An arginine on a helix of the Actinomycetota arginine repressor marks this binding site, its long, charged side chain lying beside a strip of alanine, valine and leucine. The binder is a helical minibinder of 90 residues. Nothing here is measured experimentally: the structures and the effects on binding are all computational predictions.

Target sequence, possibly a single domain of the protein: MGEWVVEIGVSGNIVMMRTPPGSAHVVASALDRAGLESVLGTVAGDDTVMVVASHTWSGKDLSESLRELSGLEQ

Starting binder: HHELRRLRRLLERLLEIGDRELYMYIKFLLGLIRNEIRNNEKRLKKLEKSGEDNKKEKKKIKKKIKKLKKKYQIEIEAAIEEIEEILEAA

Here is the predicted structure of the unmutated complex.
């Protein structure tokens, strides 16, 4: 999991994920398919995924969850 | 849980034939769902320990966990079927 996510940042309710070049679409597709209530939607570039947290969720909490997943295989 | 062991073996076979993108997609998707379940289970344990009247919130979280576990199972089964089709076509 860590090899797909290089860096995670947060700004308000937006979580910015960095991926290896050409991999952002895989990460975004998985996020969309998971259907998490915490995620309103995603936009993928080539190496960046913008994840918009649902209105009632904290971007910080979402970023912590994603960081945990990305840093820990399990 | 025999389905998870079967999926792990199939994922190894998928990686052996070089389908790295699908391998990563399935692992990330299942990781997302499992992580969400774990986070909600942690929240439920905190509410159970608090001693405050939070029955409505506990019920919401239990329902959410049940829904997520059902989705997790559905995605495991879908992943197994998809990988098996790819391996049979090879």
């Amino acid at each position: 999991m860590g090899e797909w996510v290089v860096e995670i940042g947060v700004s308000g309710n937006i979580v910015m994920m960095r991926t290896p070049p050409g991999s952002a679409h895989v990460v975004a597709s998985a996020l969309d398919r998971a259907g998490l209530e915490s995620v309103l939607g995603t936009v993928a570039g080539d190496d960046t995924v913008m994840v918009v947290a649902s209105h009632t969720w904290s971007g910080k909490d979402l970023s912590e969850s994603l960081r945990e997943l990305s840093g820990l295989e399990q | 849980h025999h389905e998870l062991r079967r999926l792990r073996r199939l994922l190894e076979r998928l990686l052996e034939i070089g389908d790295r993108e699908l391998y990563m997609y399935i692992k990330f998707l299942l990781g997302l769902i499992r992580n969400e379940i774990r986070n909600n289970e942690k929240r439920l344990k905190k509410l159970e320990k608090s001693g405050e009247d939070n029955k409505k919130e506990k019920k919401k979280i239990k329902k959410k966990i049940k829904k997520l576990k059902k989705k997790y199972q559905i995605e495991i089964e879908a992943a197994i079927e998809e990988i098996e089709e790819i391996l049979e076509a090879a």

In the starting model, the binder's second helix lays Phe28 and Leu32 against the target's Ala30 and Leu69, while Glu75 on its third helix pairs with the distinctive arginine, Arg33. Each variant is built on and compared with the incumbent, the best design so far. All changes are to the binder.

## Variant 1: R20D, L32E

With R20D and L32E on the binder, predicted affinity drops far below that of the starting design. Binder Leu32, midway along helix 2, packs against the target's Ala30, Leu31, Ala34 and Leu69. Glutamate abandons these for Leu36, and the binder shifts. Asp20 reaches the target's Trp4, where Arg20 had no steady partner. The likely cost is putting a carboxylate, which needs water or polar partners, into a hydrophobic patch, although the changes are not tested separately.

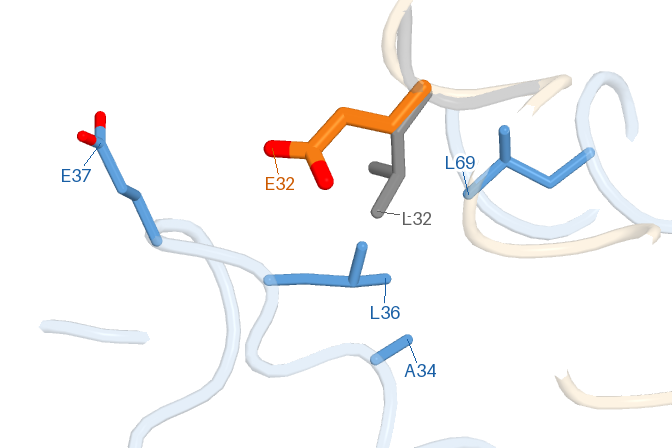
L32E near target Ala34, Leu36 and Leu69, with the old binder laid onto the new pose, the old side chain gray, the new one orange and target residues blue. The close-ups each come from a single predicted structure, whose polar contacts are dashed; the description keeps to bonds found in a majority of the models.

## Variant 2: L4E, E21H, Y25F, G31A

The prediction for L4E, E21H, Y25F and G31A is that binding is up. Binder Phe25 keeps the tyrosine's packing on target Ser29 and Ala30 and adds Arg33, whose side chain can lie along an aromatic ring. Ala31 packs on the target's Leu69, which glycine only grazed, and alanine also suits a helix better. His21 stays on target Val26 but lacks the glutamate's hydrogen bond to His25. Binder position 4 makes no steady contact either way. Improved nonpolar packing may explain the gain, and all four changes pass into the new incumbent.

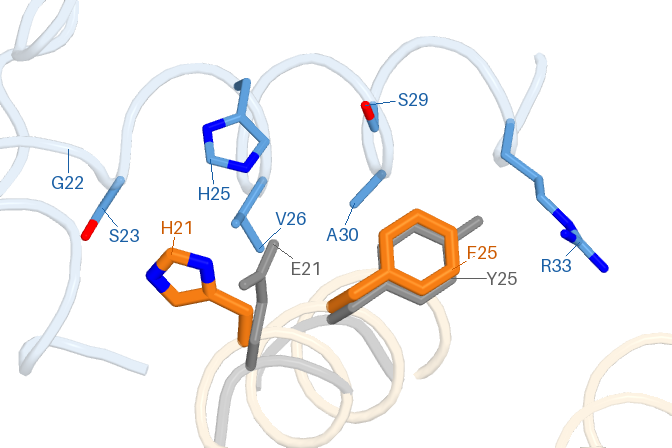
Y25F and E21H beside target His25, Val26, Ser29, Ala30 and Arg33.

## Variant 3: F25V, K27E, A78I

The predicted affinity conferred by F25V, K27E and A78I trails that of the incumbent. Valine at binder position 25 touches the target's Val26 and Ser29 but loses the ring's contacts with Ala30 and Arg33. Binder position 27 has no steady partner before or after, and position 78 only brushes Arg33. The short, branched valine probably covers this face less well, even though binder His21 gains a hydrogen bond to target His25.

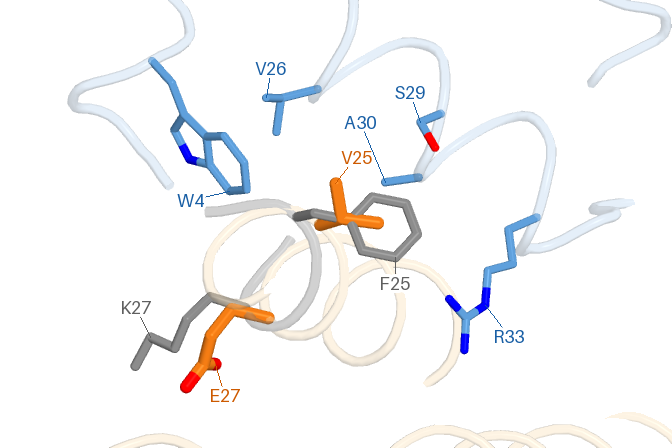
F25V and K27E with target Trp4, Val26, Ser29, Ala30 and Arg33.

## Variant 4: M24D, F25D, A31I, N39T

When M24D, F25D, A31I and N39T are modeled, the complex is strongly destabilized. The model cannot place the binder with confidence, so the new contacts are unknown. In the incumbent, Met24 rests on the target's Trp4, Phe25 on Ser29, Ala30 and Arg33, and Ala31 on Leu69, while Asn39 just reaches Ser65. Replacing two nonpolar side chains with aspartates plausibly strips away packing, and isoleucine may crowd the space that alanine fills.

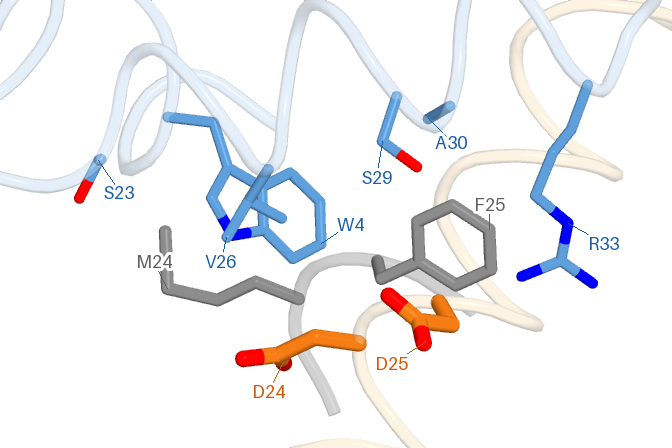
F25D and M24D with target Trp4, Ser29, Ala30 and Arg33.

## Variant 5: F28K, A31M, E75L

With F28K, A31M and E75L in place, predicted binding falls sharply. Again, no reliable pose emerges. The incumbent's Phe28 sits among target Met1, Trp4, Val27 and Ala30, a nonpolar setting ill suited to a lysine's charge. Leucine at binder position 75 cannot keep the salt bridge to target Arg33, and methionine demands more room than Ala31 beside target Leu69. Any of these could contribute.

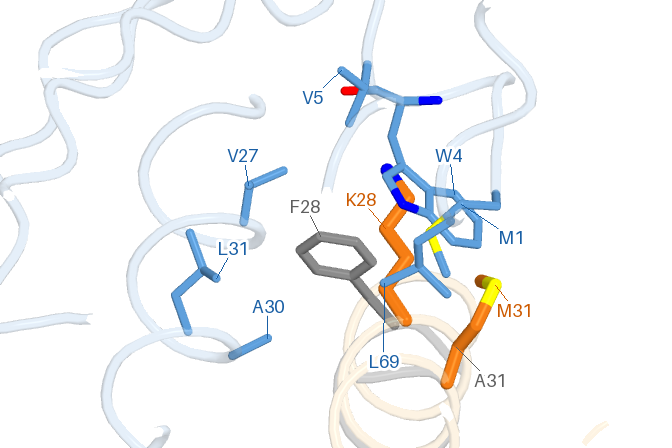
F28K and A31M near target Trp4, Val27, Ala30 and Leu69, with the variant laid onto the earlier design's pose.

## Variant 6: N35L, Q73R

With N35L and Q73R on the binder, predicted affinity roughly matches the incumbent's. Binder Asn35 hydrogen-bonds to the target's Ser65 and touches Leu69. Leucine gives up that bond but spreads across Ser65, Leu66, Leu69 and Leu72, while binder Asn39 picks up a bond to Ser65. Binder position 73 has no steady contact in either form. The wider packing brings no clear net benefit here, and neither change is kept.

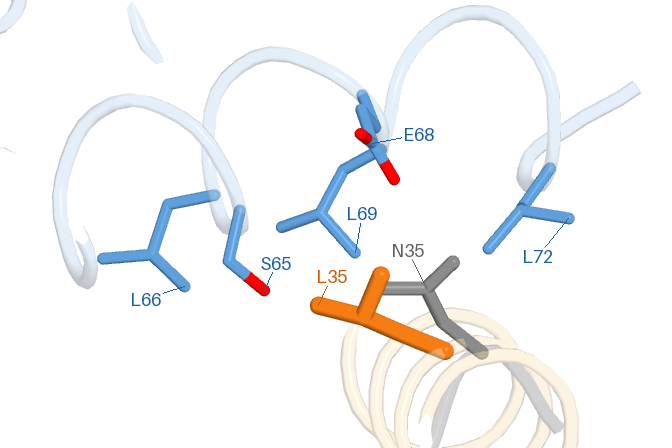
N35L against target Ser65, Leu66, Leu69 and Leu72.

## Variant 7: F28M, N35H, N39K, E75L

The computed call for F28M, N35H, N39K and E75L is that binding is far down. Binder Met28 retains the target's Trp4, Val27 and Ala30 but loses Met1, trading a flat ring for a flexible chain. His35 packs on target Glu68 and Leu69 without the bond to Ser65, and Lys39 only skims Trp57 and Ser65. Leu75 loses hold of target Arg33 entirely. Both variants that replace Phe28 also remove this salt bridge, so the two effects cannot be separated.

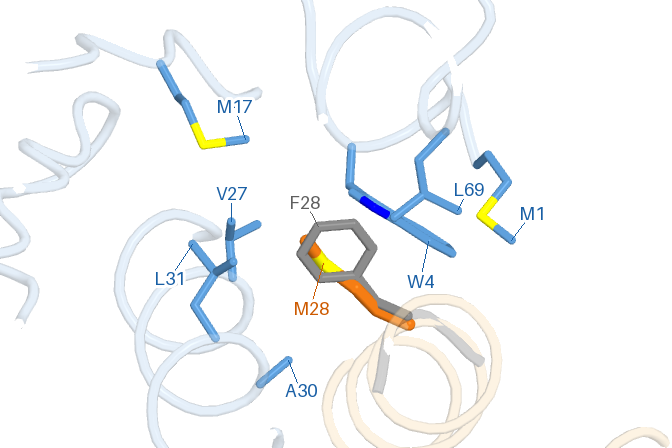
F28M among target Met1, Trp4, Val27 and Ala30.

## Variant 8: M24Y, K64N

The affinity expected from M24Y and K64N is lower than the incumbent's. Binder Tyr24 keeps the methionine's contact with target Trp4 and adds a hydrogen bond to Glu3. On helix 3, Asn64 replaces the lysine's packing and salt bridge with target Glu37 by a neutral hydrogen bond. Losing that charge pair may outweigh the new bonds, which have to compete with water.

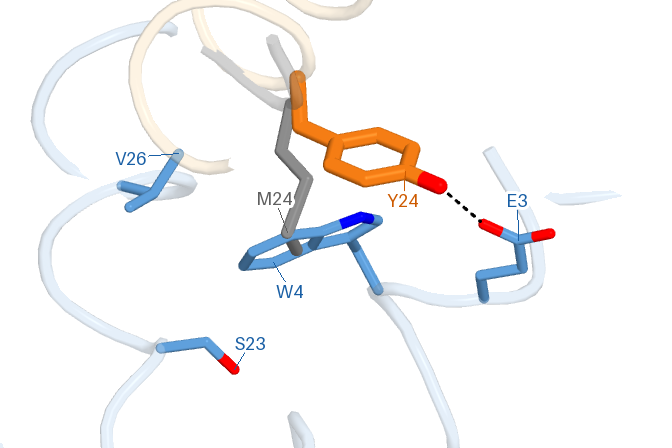
M24Y beside target Glu3 and Trp4.

## Variant 9: D19G, N35L, K42R

Modeling D19G, N35L and K42R gives a more stable complex. Binder Leu35 again exchanges the bond to target Ser65 for broad packing, now over Ser65, Leu66, Glu68, Leu69 and Leu72. Arg42 forms a salt bridge with target Glu68, where the incumbent's lysine has no steady partner. Gly19 lies in a binder loop and makes no lasting contact. Since N35L with Q73R was neutral, the gain may come from the arginine, the loop, or their combination with leucine. All three changes join the incumbent.

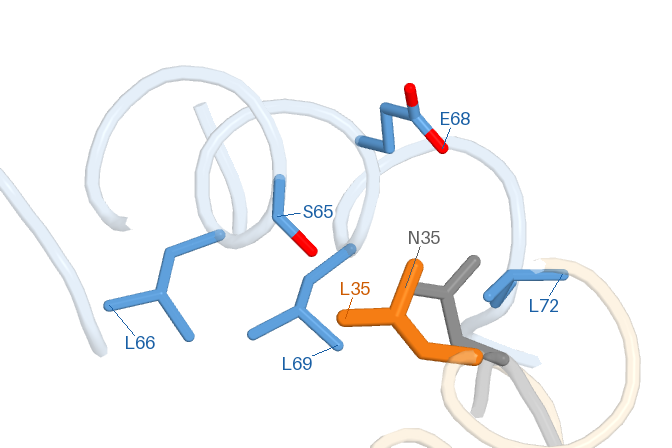
N35L with target Ser65, Leu66, Glu68, Leu69 and Leu72.

## Variant 10: L29I, L32F

Once L29I and L32F are in place, modeled binding falls steeply. Binder Phe32 keeps the target's Ala30 and Leu31 and reaches Leu66, but loses Ala34, Leu36 and Leu69. Ile29 stays on target Arg33 while moving from Ala34 to Ala30. The whole binder shifts, and its Phe28 loses contact with Ala30. The ring seems too bulky for the leucine's place, suggesting that shape matters here as well as hydrophobicity, though L29I may share the cost.

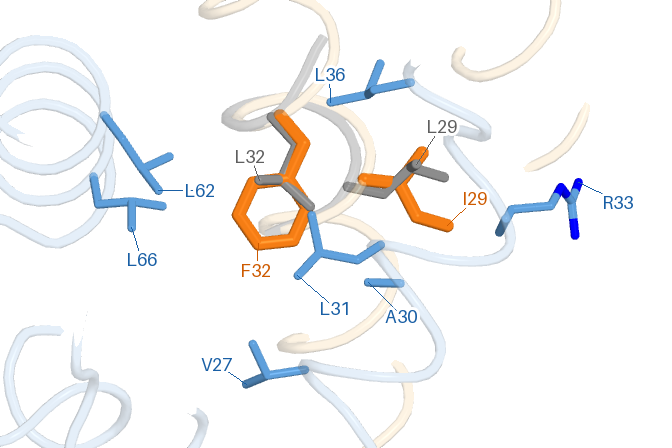
L32F and L29I near target Ala30, Leu31, Arg33 and Leu66, with the old binder laid onto the new pose.

## Variant 11: E36R, N39Q

E36R and N39Q on the binder leave predicted affinity about equal to the incumbent's. Binder Glu36 packs on the target's Leu36 but lies near the like-charged Glu37. Arginine removes that repulsion and hydrogen-bonds to the target backbone at Ala34 and Gly35. Meanwhile, Gln39 loses the asparagine's bond to target Ser65, and binder Arg38 loses its salt bridge to Glu68. Gains and losses appear to cancel, and the incumbent stays.

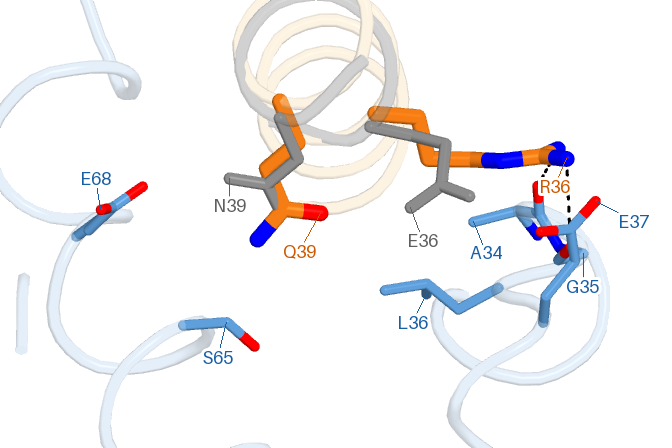
E36R and N39Q with target Ala34, Gly35, Glu37, Ser65 and Glu68.

## Variant 12: L35I, R38M, R42K, R43Q

For L35I, R38M, R42K and R43Q, the prediction is that binding is down. Binder Ile35 holds the target's Glu68, Leu69 and Leu72 but lets go of Ser65 and Leu66. Met38 loses the arginine's salt bridge to Glu68 and its packing on Leu72, whereas Lys42 preserves its own bridge. Gln43 gives up a faint contact with target Glu37. Thinner packing and less positive charge opposite this acidic region are both plausible causes.

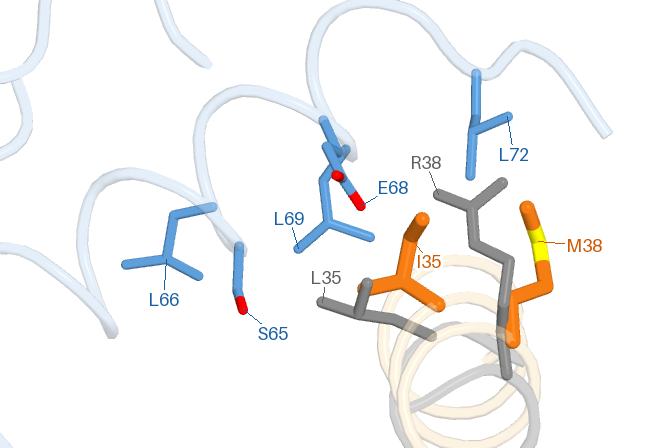
L35I and R38M facing target Ser65, Leu66, Glu68, Leu69 and Leu72.

## Variant 13: F25M, L35V

The computed affinity with F25M and L35V lags far behind the incumbent's. Binder Met25 keeps the ring's target partners and adds Val26. Val35, however, retains only target Leu69 from the leucine's broad footprint, and binder Arg34 loses its packing and backbone hydrogen bond at target Leu72. The contacts point mainly to valine being too short, although an effect of losing the ring cannot be excluded.

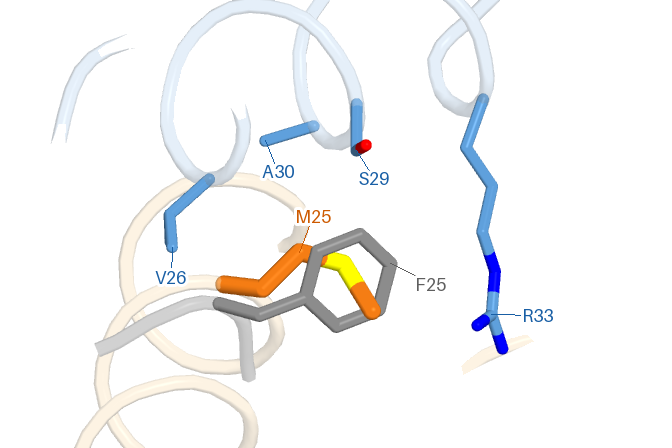
F25M over target Val26, Ser29, Ala30 and Arg33.

## Variant 14: L32V, L35V

When L32V and L35V are modeled together, the complex is greatly destabilized. Binder Val32 keeps most of the leucine's partners but misses target Ala30. Val35 reaches only Glu68 and Leu69, and binder Arg34 again detaches from target Leu72. Valine is one carbon smaller than leucine and branches next to the backbone, so it probably underfills both sites, and it is also less favorable in a helix.

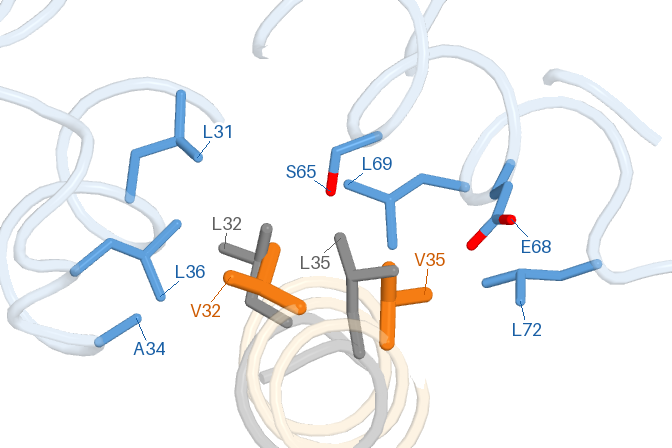
L32V and L35V with target Leu31, Ala34, Leu36, Glu68 and Leu69.

## Variant 15: R8H, R42F, K71R

With R8H, R42F and K71R in place, predicted binding falls. Binder Phe42 has no steady contact, so the arginine's salt bridge to target Glu68 is gone. Arg71 keeps the lysine's hydrogen bond to the backbone of target Arg33, but loses the packing on Ala34 and brings its charge close to Arg33's own. His8 drops a marginal contact with target Gln74. A lost attraction and an added repulsion are the likely explanation.

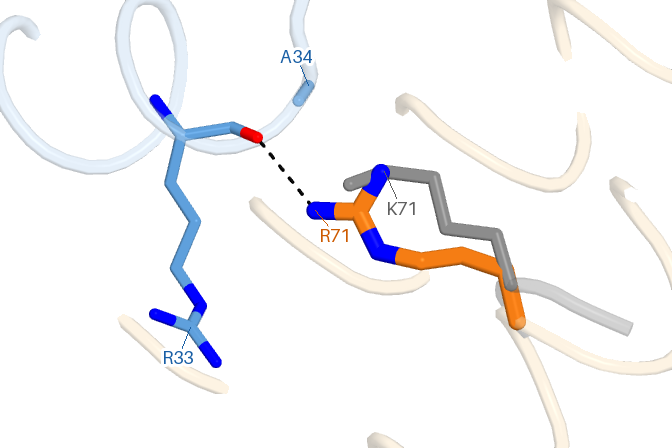
K71R next to target Arg33 and Ala34.

## Variant 16: N40F, E81A

With N40F and E81A on the binder, predicted affinity increases over the incumbent's. Binder Asn40 has no steady partner, whereas phenylalanine packs on the target's Glu37, presumably along the nonpolar part of that residue. Binder Glu36 also no longer sits close to Glu37's like charge. Position 81 on binder helix 3 makes no steady contact either way, so the contacts do not explain any contribution from it. Both changes are kept.

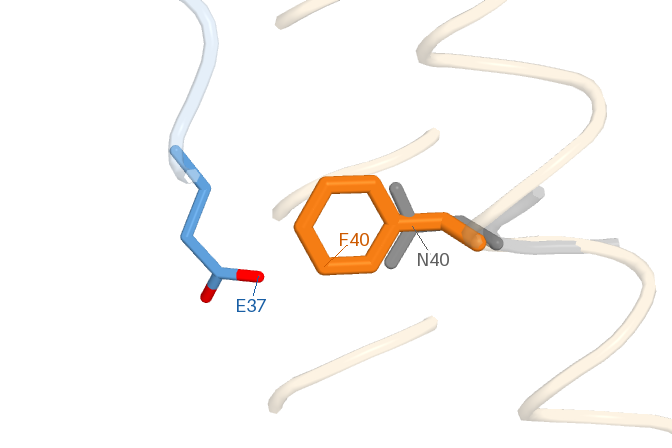
N40F beside target Glu37.

## The resulting design

Variant 16 is the best overall, with a confidently modeled interface and predicted binding far stronger than at the start. It carries L4E, D19G, E21H, Y25F, G31A, N35L, N40F, K42R and E81A.

Final binder: HHEERRLRRLLERLLEIGGRHLYMFIKFLLALIRLEIRNFERRLKKLEKSGEDNKKEKKKIKKKIKKLKKKYQIEIEAAIAEIEEILEAA

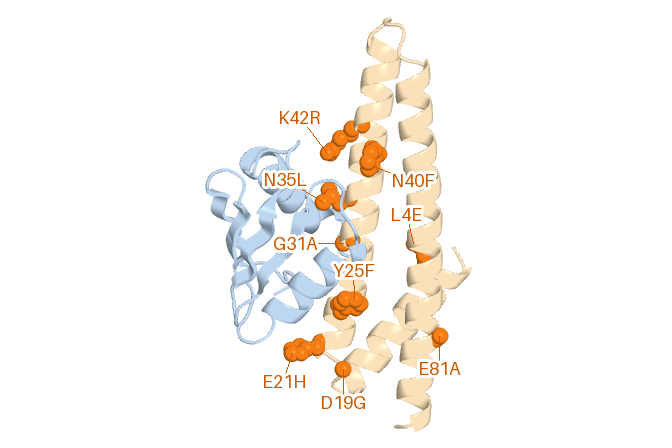
The whole final complex, with the target pale blue, the binder pale orange and side chains that differ from the start as orange spheres.

## What the target wants

The predictions favor a closely fitted hydrophobic stripe along binder helix 2, though every variant combines changes, so preferences at single positions are inferences. Leu32 fits the patch formed by target Ala30, Leu31, Ala34, Leu36 and Leu69, and Leu35 spans the target helix from Ser65 to Leu72. Phenylalanines suit binder position 28, by target Trp4 and Val27, position 25, by Ala30 and Arg33, and position 40, by Glu37. Binder Met24 rests on Trp4, and a small alanine serves at position 31.

Around this stripe, the models favor complementary charges: binder Arg38 and Arg42 for target Glu68, Arg43 and Lys64 for Glu37, and Glu75 for Arg33, with binder Lys71 bonding to Arg33's backbone. They disfavor charges at binder positions 24, 25, 28 and 32, large side chains at 31, valine or phenylalanine at 32, β-branched residues at 35, and changes that break the surrounding salt bridges without compensation.